Side-chain edits in a nanobody designed against antitoxin HicB

The target is antitoxin HicB from Hyphomicrobiales: MMQSYPIRLTPDDNGTLLATAPDIPEVATFGDDAAYAAAHAADAIVTALRGRIARREPVPPPSPVGDGPSAVLATSDALKIALYEAMRADGIGKAELARRLQCHLPQIDRLLDLNHESKLEALETALRAVGRAIDVSVILAA

The starting nanobody, numbered sequentially along its chain, is: QVQLVETGGGLVQPGGSLRLSCTASGFTGSIDIMTWYRQAPGKQRELVAVISSDKDRKNYTDSVRGRFTISRDNTKNMVYLQMNSLKPEDTAVYYCNVNYMGSWGQGTQVTVSS

Structure prediction before any mutation:
Amino acid sequence: MMQSYPIRLTPDDNGTLLATAPDIPEVATFGDDAAYAAAHAADAIVTALRGRIARREPVPPPSPVGDGPSAVLATSDALKIALYEAMRADGIGKAELARRLQCHLPQIDRLLDLNHESKLEALETALRAVGRAIDVSVILAA
Amino acid sequence: QVQLVETGGGLVQPGGSLRLSCTASGFTGSIDIMTWYRQAPGKQRELVAVISSDKDRKNYTDSVRGRFTISRDNTKNMVYLQMNSLKPEDTAVYYCNVNYMGSWGQGTQVTVSS
């Protein structure tokens, strides 16, 4: 659920689709069909959320998708968002997390940087340091 | 540092026209997507129109389709909104945006009132 944002696909006169994200108003992008529009929307969402994280703004939780179209985020981005939101909820800054993890601020910056490749173990350790655990389930693909 | 400056708002009577302009400065690289949003008092900011860099891909929210026209000047990094047949429901602060930026300019006030 945290990995998918609902999107709205709107046809234009040229046969392409506008993709918007109701939860993230700054997202508007185009695709030639539904699959490309959803992929472009996922990239746009990540770009928008990187900006919000850099500005220390809230990351809106995704609304329910249901059977409608969605933009699926990479699992590592979802974990980084969860880490960021846990830090905000508990009032834990980057310097405090660095102290808990016995590391330096640039390492924390990378953990919070969407699209930076972080190891799962590093994300698990950071989440545990802010009192969270990862619960994983694997489901049939649609 | 990217800055967005909206101009062209004002007070008009119903049925009137306005042309909004937006300049994006301080941007490095190409701008693919330019948008207009608006926010009425007590409401969330909503998309009004979007245009891609090739200018052939445009879209509008239903309430303005046929009345508003988005256009852009790629050499000046400007985006425009021609607003015709204005209605009181169009009253809002209008904001431009580029490439999904989460930061906004001050906007330009459009007030449609008899």
């Amino acid at each position: 659920m945290m990995q998918s944002y609902p999107i709205r696909l709107t046809p234009d006169d040229n046969g392409t689709l506008l993709a918007t994200a109701p939860d993230i108003p700054e997202v508007a992008t185009f695709g030639d069909d539904a699959a490309y529009a959803a992929a472009h929307a996922a990239d746009a969402i990540v770009t928008a959320l990187r900006g919000r994280i850099a500005r220390r703004e809230p990351v809106p939780p995704p609304s329910p998708v249901g059977d409608g179209p969605s933009a699926v985020l990479a699992t590592s981005d979802a974990l980084k968002i969860a880490l960021y939101e846990a830090m905000r909820a508990d009032g834990i800054g980057k310097a405090e997390l660095a102290r808990r993890l016995q590391c330096h601020l640039p390492q924390i910056d990378r953990l919070l940087d969407l699209n930076h490749e972080s190891k799962l173990e590093a994300l698990e350790t950071a989440l545990r340091a802010v009192g969270r655990a990862i619960d994983v389930s694997v489901i049939l693909a649609a | 540092q990217v800055q967005l400056v909206e101009t062209g708002g004002g007070l008009v009577q119903p049925g009137g026209s306005l042309r909004l302009s937006c300049t994006a400065s301080g941007f490095t690289g190409s701008i693919d997507i330019m948008t207009w949003y608006r926010q009425a008092p007590g409401k969330q900011r909503e998309l009004v129109a979007v245009i891609s860099s090739d200018k052939d891909r445009k879209n509008y929210t239903d309430s303005v389709r046929g009345r508003f026209t988005i256009s852009r000047d790629n050499t000046k990094n400007m985006v425009y909104l021609q607003m015709n047949s204005l209605k009181p429901e169009d009253t809002a602060v209008y904001y431009c945006n580029v490439n999904y930026m989460g930061s906004w300019g001050q906007g330009t006030q459009v007030t449609v009132s008899s």

All structures and binding changes described here are computed predictions, not measurements.

The first mutant carries M101L in CDR3, where the methionine only grazes target E26. Set against the starting design, which serves as the initial reference, it is predicted to bind equally well. Leucine likewise grazes E26, and binder Y100 loses its packing on target A28. Exchanging hydrophobic side chains at so marginal a contact appears to matter little.

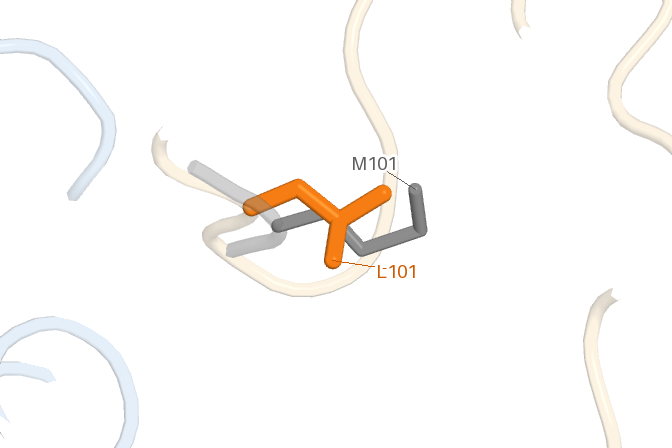
M101L, with no target residue near enough to draw; close-ups show old side chains in gray, new ones in orange and target residues in blue. These views use one predicted model apiece and draw its polar contacts as dashes; the text goes by what most predictions agree on, which may be fewer bonds.

The next mutant combines I33R in CDR1 with K58Y in CDR2. I33 packs on F30 in a target strand, while K58 lies just within reach of target D12 and F30. For predicted binding, the pair is very harmful. The complex cannot be modelled with confidence. Placing a charge against a phenyl ring may be costly, but either edit could be responsible.

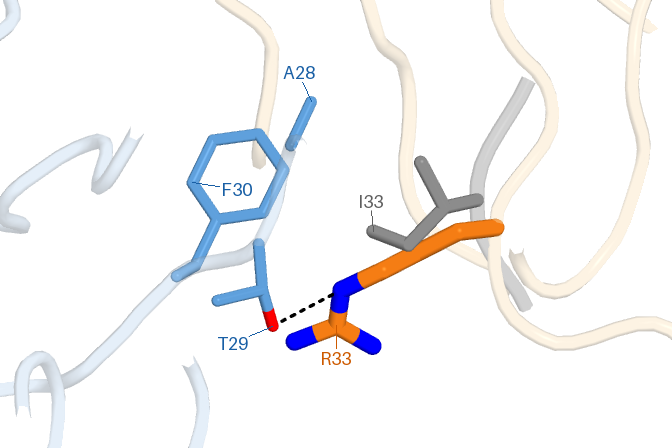
I33R beside target A28, T29 and F30.

Y100R and G102S both alter CDR3. Y100 lies across target strand residues A28 and T29 and helix residues A44 and T47, hydrogen bonding to T29; G102 skims target E26 and R55. Relative to the reference, computed binding is much weaker. No reliable arrangement emerges. Arginine may be poorly accommodated among these small, uncharged residues, although its effect cannot be separated from that of serine.

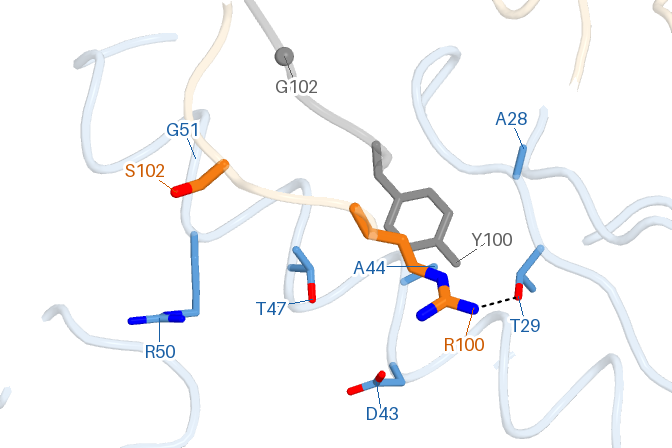
Y100R and G102S with target A28, T29, A44, T47 and nearby residues.

I33L is paired with G102P, replacing the isoleucine on target F30 and the glycine near target E26 and R55. This mutant is predicted to be a far weaker binder than the reference. Its placement on the target is uncertain, so contacts offer no explanation. Leucine shifts the side-chain branch and proline restricts the backbone, and either might disturb the fit in this background.

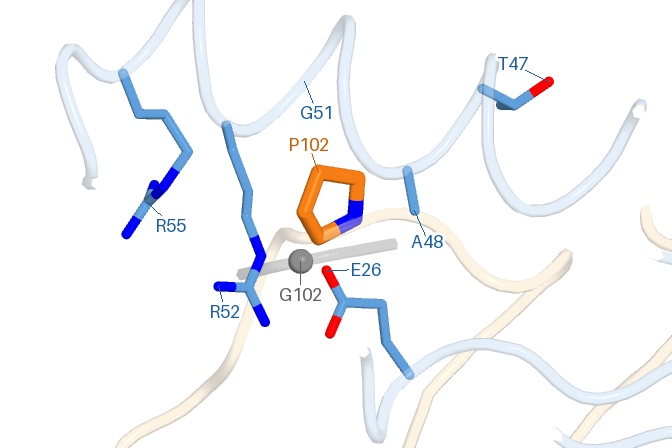
G102P with target E26, G51, R52, R55 and nearby residues.

Y100N alone replaces the tyrosine that touches target A28, T29, A44 and T47. The edit benefits predicted binding, and the mutant becomes the reference. N100 packs on target V27 and A44 and hydrogen bonds to the A28 backbone. Elsewhere, binder N59 gains packing on target D12, while binder L47 leaves A28. A compact amide that pairs with the strand backbone seems to suit this site better than a large ring.

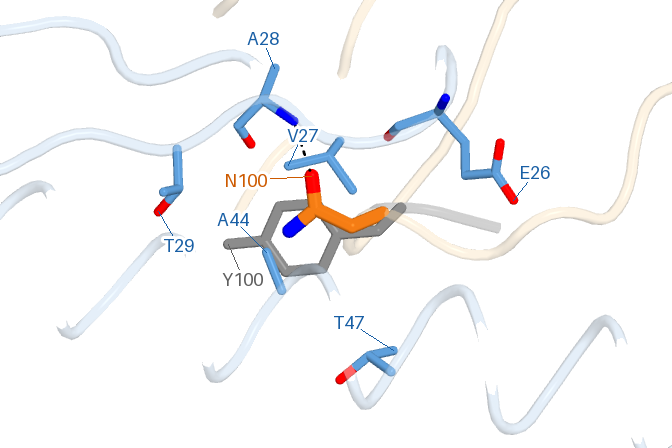
Y100N with target V27, A28, T29, A44 and nearby residues.

R57Y and N59M alter CDR2. R57 packs on target F30 and forms a salt bridge with D32; N59 hydrogen bonds to the target T10 backbone and packs on D12, L18 and F30. Against the new reference, modelled binding is much weaker. No dependable complex is obtained. Tyrosine cannot make the salt bridge and methionine lacks the amide, so either loss may contribute.

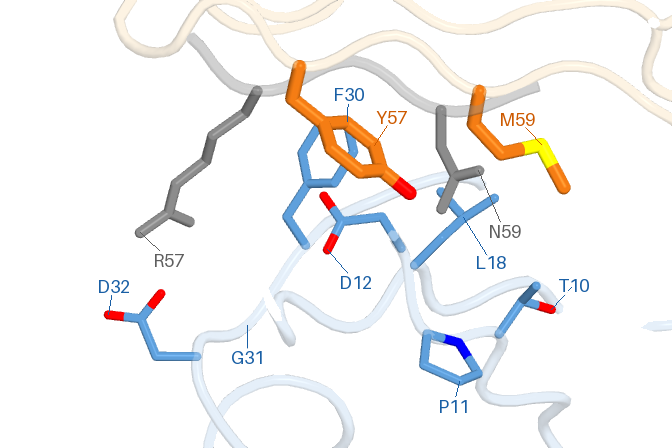
R57Y and N59M with target T10, L18, F30, D32 and nearby residues.

S30N changes a CDR1 residue with no persistent target contact, and the accompanying M101D replaces a side chain that brushes target E26 and T47. The mutant is an equivalent binder in the prediction, so the reference stands. N30 stays unengaged, D101 forms a salt bridge with target R55, and binder S103 hydrogen bonds to the same arginine. The cost of stripping water from these polar groups may offset their pairing.

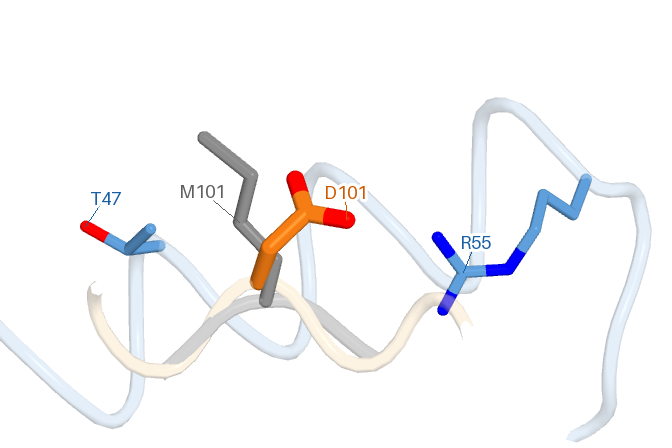
M101D beside target T47 and R55.

D56G removes the side chain of a CDR2 residue whose backbone hydrogen bonds to N14 in a target loop. For predicted binding, the edit is inconsequential. G56 holds no steady contact, which suggests that neither the bond nor the aspartate contributes much.

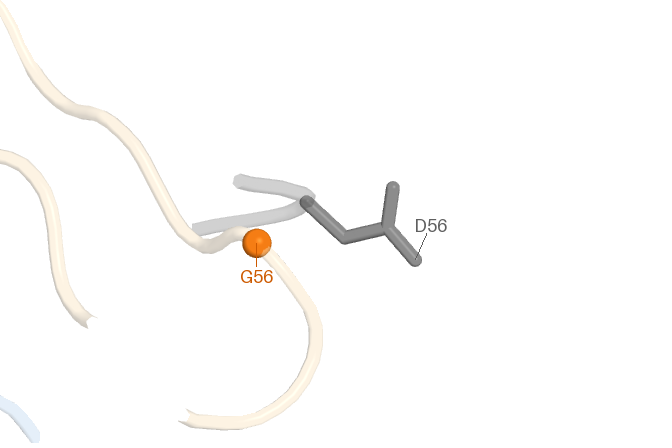
D56G, with no target residue near enough to draw.

I31Y replaces a CDR1 isoleucine that has no lasting contact with the target. Compared with the reference, computed binding is about the same. Tyrosine also finds no partner, although binder L47 regains packing on target A28. The added ring apparently lies outside the interface.

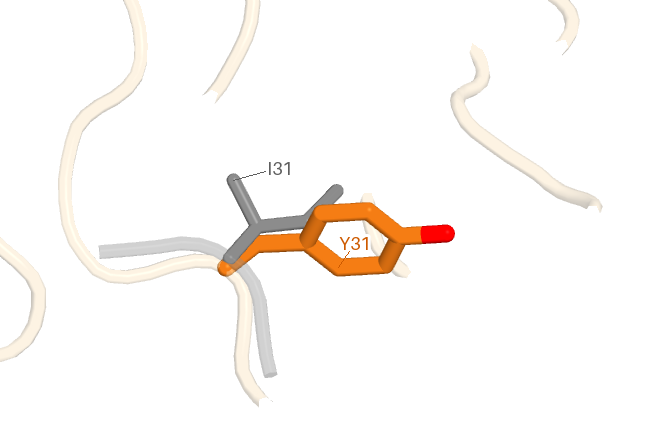
I31Y, with no target residue near enough to draw.

R57K and N59R replace the arginine spanning target F30 and D32 and the asparagine beside target T10, D12, L18 and F30. The mutant is expected to bind far more weakly than the reference. K57 keeps the D32 salt bridge, and R59 packs on T10 and L18 and hydrogen bonds to the target P11 backbone. Neither now packs on F30, and binder V50 loses L18. Poorer coverage of this hydrophobic patch is a plausible cause.

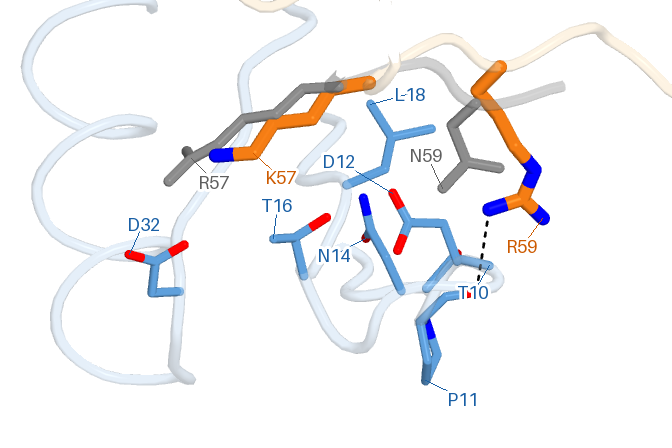
R57K and N59R with target T10, P11, L18, D32 and nearby residues.

R57S, made alone, shortens the side chain that contacts target F30 and D32. The edit harms predicted binding. Serine still touches F30 and hydrogen bonds to target N14, but the salt bridge is gone. The arginine's reach and charge therefore seem worth more than the replacement bond.

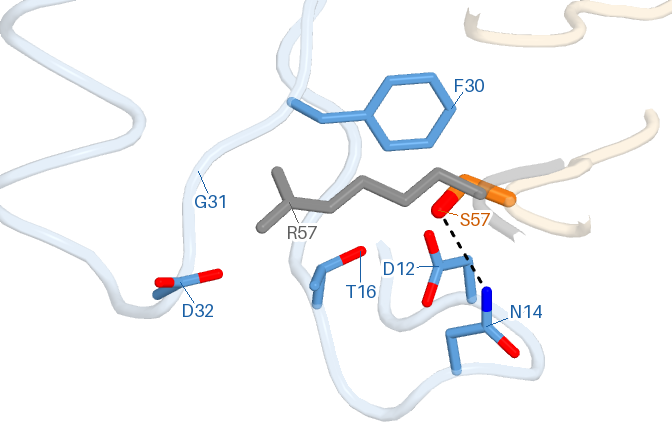
R57S with target N14, F30, D32 and nearby residues.

N59Y is combined with S103N in CDR3. N59 bonds to the target T10 backbone and packs on D12, L18 and F30, whereas S103 scarcely reaches target R55. Relative to the reference, predicted binding is much stronger, and both edits are carried forward. Y59 packs across T10, D12, L18 and F30, and N103 hydrogen bonds to R55. Binder R57 gains contacts with target N14 and T16, and binder K58 pairs backbone to backbone with target D13, though binder Y37 loses its bond to target E26. The ring may cover the hydrophobic patch and help seat the adjacent loop, but the edits share the credit.

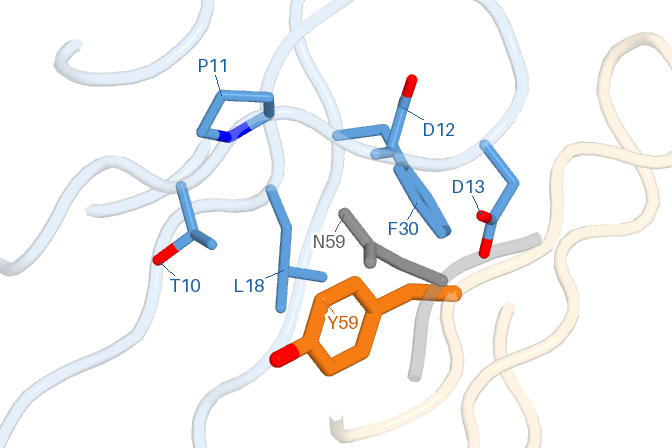
N59Y with target T10, D12, L18, F30 and nearby residues.

Y59R and N103W replace that tyrosine on target T10, D12, L18 and F30 and the asparagine bonded to target R55. This mutant is a far weaker binder in the model. R59 bonds to the T10 backbone and still packs on D12, L18 and F30, while W103 packs on target G51 and R55. Binder Y37 recovers its contacts with target E26, but binder K58 loses its backbone bonds to target D13 and N14, and binder R57 stops packing on N14. Loosening of this loop may contribute. Both mutants with R59 fare badly, though neither isolates it.

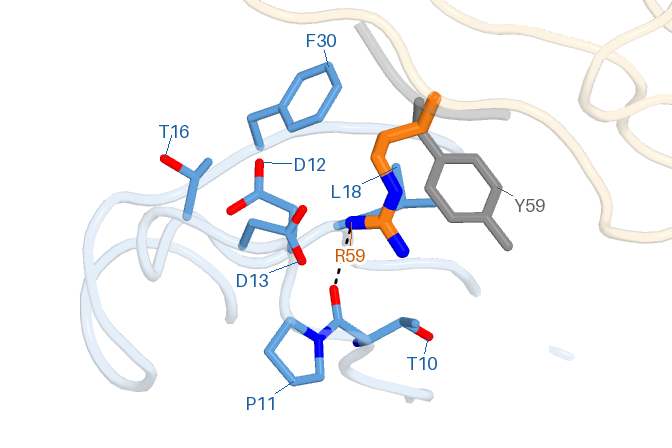
Y59R with target T10, D12, D13, L18, F30 and nearby residues.

I33L and R57K are tried together. I33 packs on target F30; R57 now packs on target N14 and F30, hydrogen bonds to T16 and pairs with D32. For computed binding, the combination is harmful. L33 touches target T29 and F30, and K57 retains the packing and salt bridge but not the T16 bond. Binder Y37 and L47 gain contacts with target E26 and A28, respectively. Lysine may lack the hydrogen-bonding range of arginine, although leucine could also be at fault.

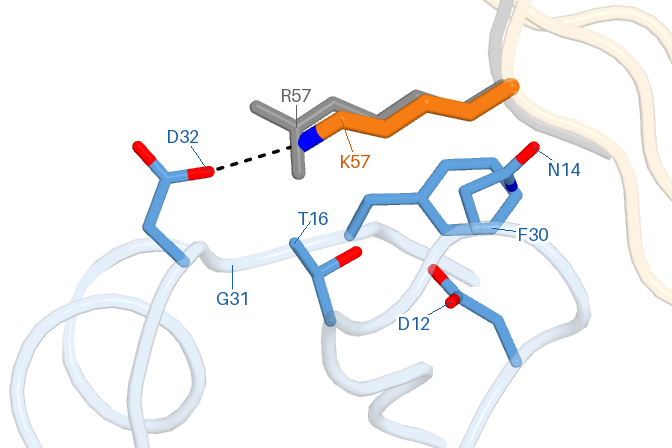
R57K with target N14, T16, F30, D32 and nearby residues.

M101L and G102P replace two CDR3 residues whose backbones hydrogen bond to target R55 in the current reference. Predicted binding is stronger, and this mutant becomes the reference. L101 only brushes target E26 and T47, but P102 packs on helix residues G51, R52 and R55, and binder N100 gains a bond to the E26 backbone. Since M101L was neutral earlier, proline is the likelier contributor, perhaps by stiffening the loop against the helix. Its earlier poor showing came alongside I33L and Y100, so any benefit may depend on context.

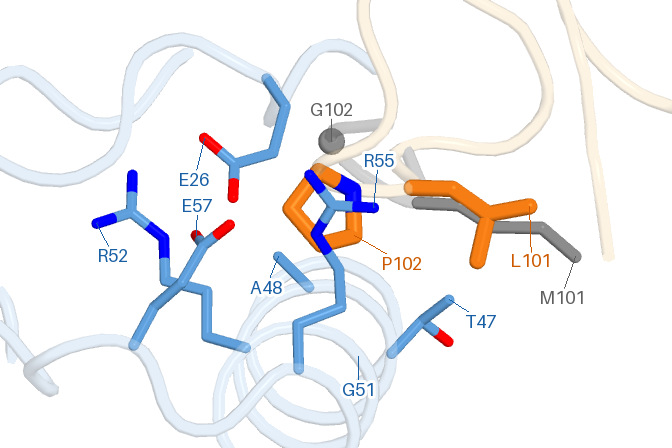
M101L and G102P with target E26, G51, R52, R55 and nearby residues.

Y59W enlarges the ring lying on target T10, D12, L18 and F30. The mutant is predicted to match the reference and is not carried forward. W59 hydrogen bonds to T10 and packs on the remaining residues, while binder R65 loses packing on target D13. Either aromatic side chain seems able to cover the patch.

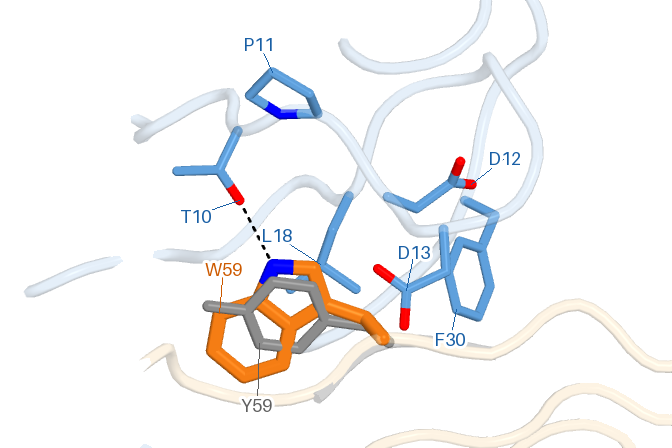
Y59W with target T10, D12, L18, F30 and nearby residues.

N100Y and P102G restore two starting residues. N100 bonds to the backbone of target E26 and A28 and packs on A44, while P102 rests on target G51, R52 and R55. The reversal is detrimental to predicted binding. Y100 regains its original contacts, G102 hardly meets E26 and R55, and binder W104 loses packing on E26. Giving up the backbone bonds and helix packing together probably explains the decline.

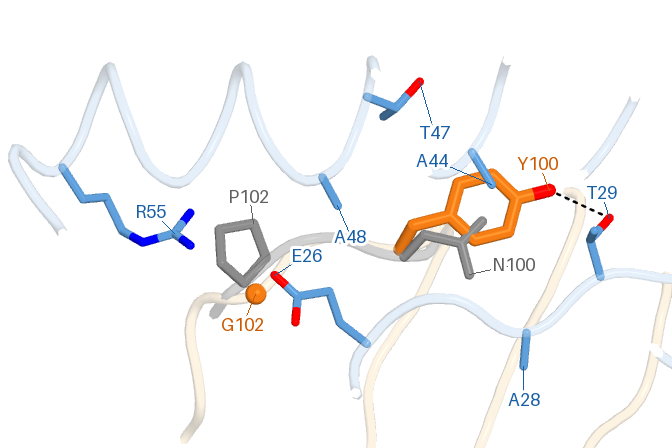
N100Y and P102G with target E26, A28, T29, A44, R55 and nearby residues.

D54E lengthens a CDR2 side chain that makes no steady target contact. Against the reference, computed binding is equivalent. Glutamate also remains unengaged, as expected for a conservative edit away from the interface.

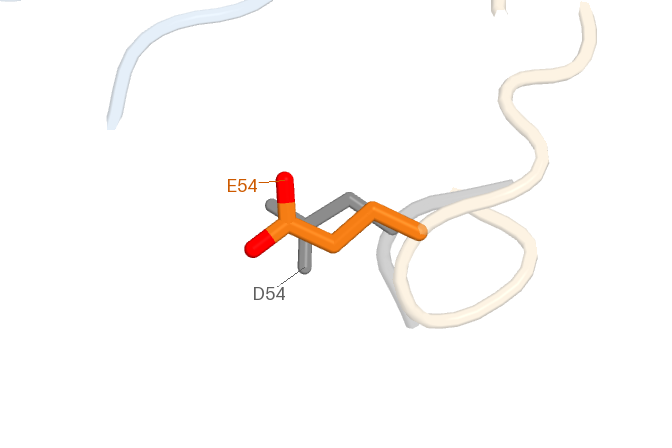
D54E, with no target residue near enough to draw.

The best design overall carries N59Y, Y100N, M101L, G102P and S103N. It has a confidently modelled interface and is predicted to bind far more strongly than the starting nanobody.

Its sequence is: QVQLVETGGGLVQPGGSLRLSCTASGFTGSIDIMTWYRQAPGKQRELVAVISSDKDRKYYTDSVRGRFTISRDNTKNMVYLQMNSLKPEDTAVYYCNVNNLPNWGQGTQVTVSS

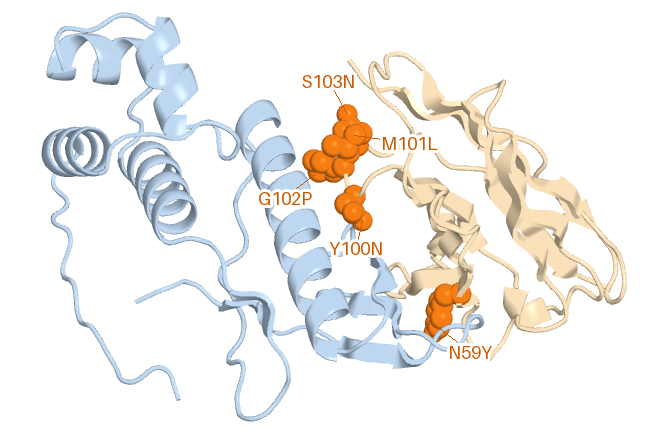
The final complex, with the target in pale blue, the binder in pale orange and side chains that differ from the start as orange spheres.

The predictions favor a binder that covers the target's L18 and F30 patch while engaging the neighboring loops and helix. In CDR2, they favor tyrosine or tryptophan at 59 and arginine at 57, which reaches target D32. Binder I33, V50 and S52 complete the packing on F30, and the backbones of binder K58 and Y60, together with framework R65, hold the target loop at D13. In CDR3, they favor a small amide at 100 that bonds to the target backbone at E26 and A28 and, in that setting, proline at 102 against the helix. Asparagine at 103 is retained, though its own contribution is unresolved. Framework Y37 and W104 contact target P25 and E26, respectively.

The predictions disfavor serine at 57 and tyrosine at 100. Arginine at 33, 59 or 100, leucine at 33, and lysine or tyrosine at 57 also warrant caution, although each appears only in paired edits. Binder positions 30, 31, 54, 56 and 101 tolerate the replacements tried, with little sign of a predicted gain.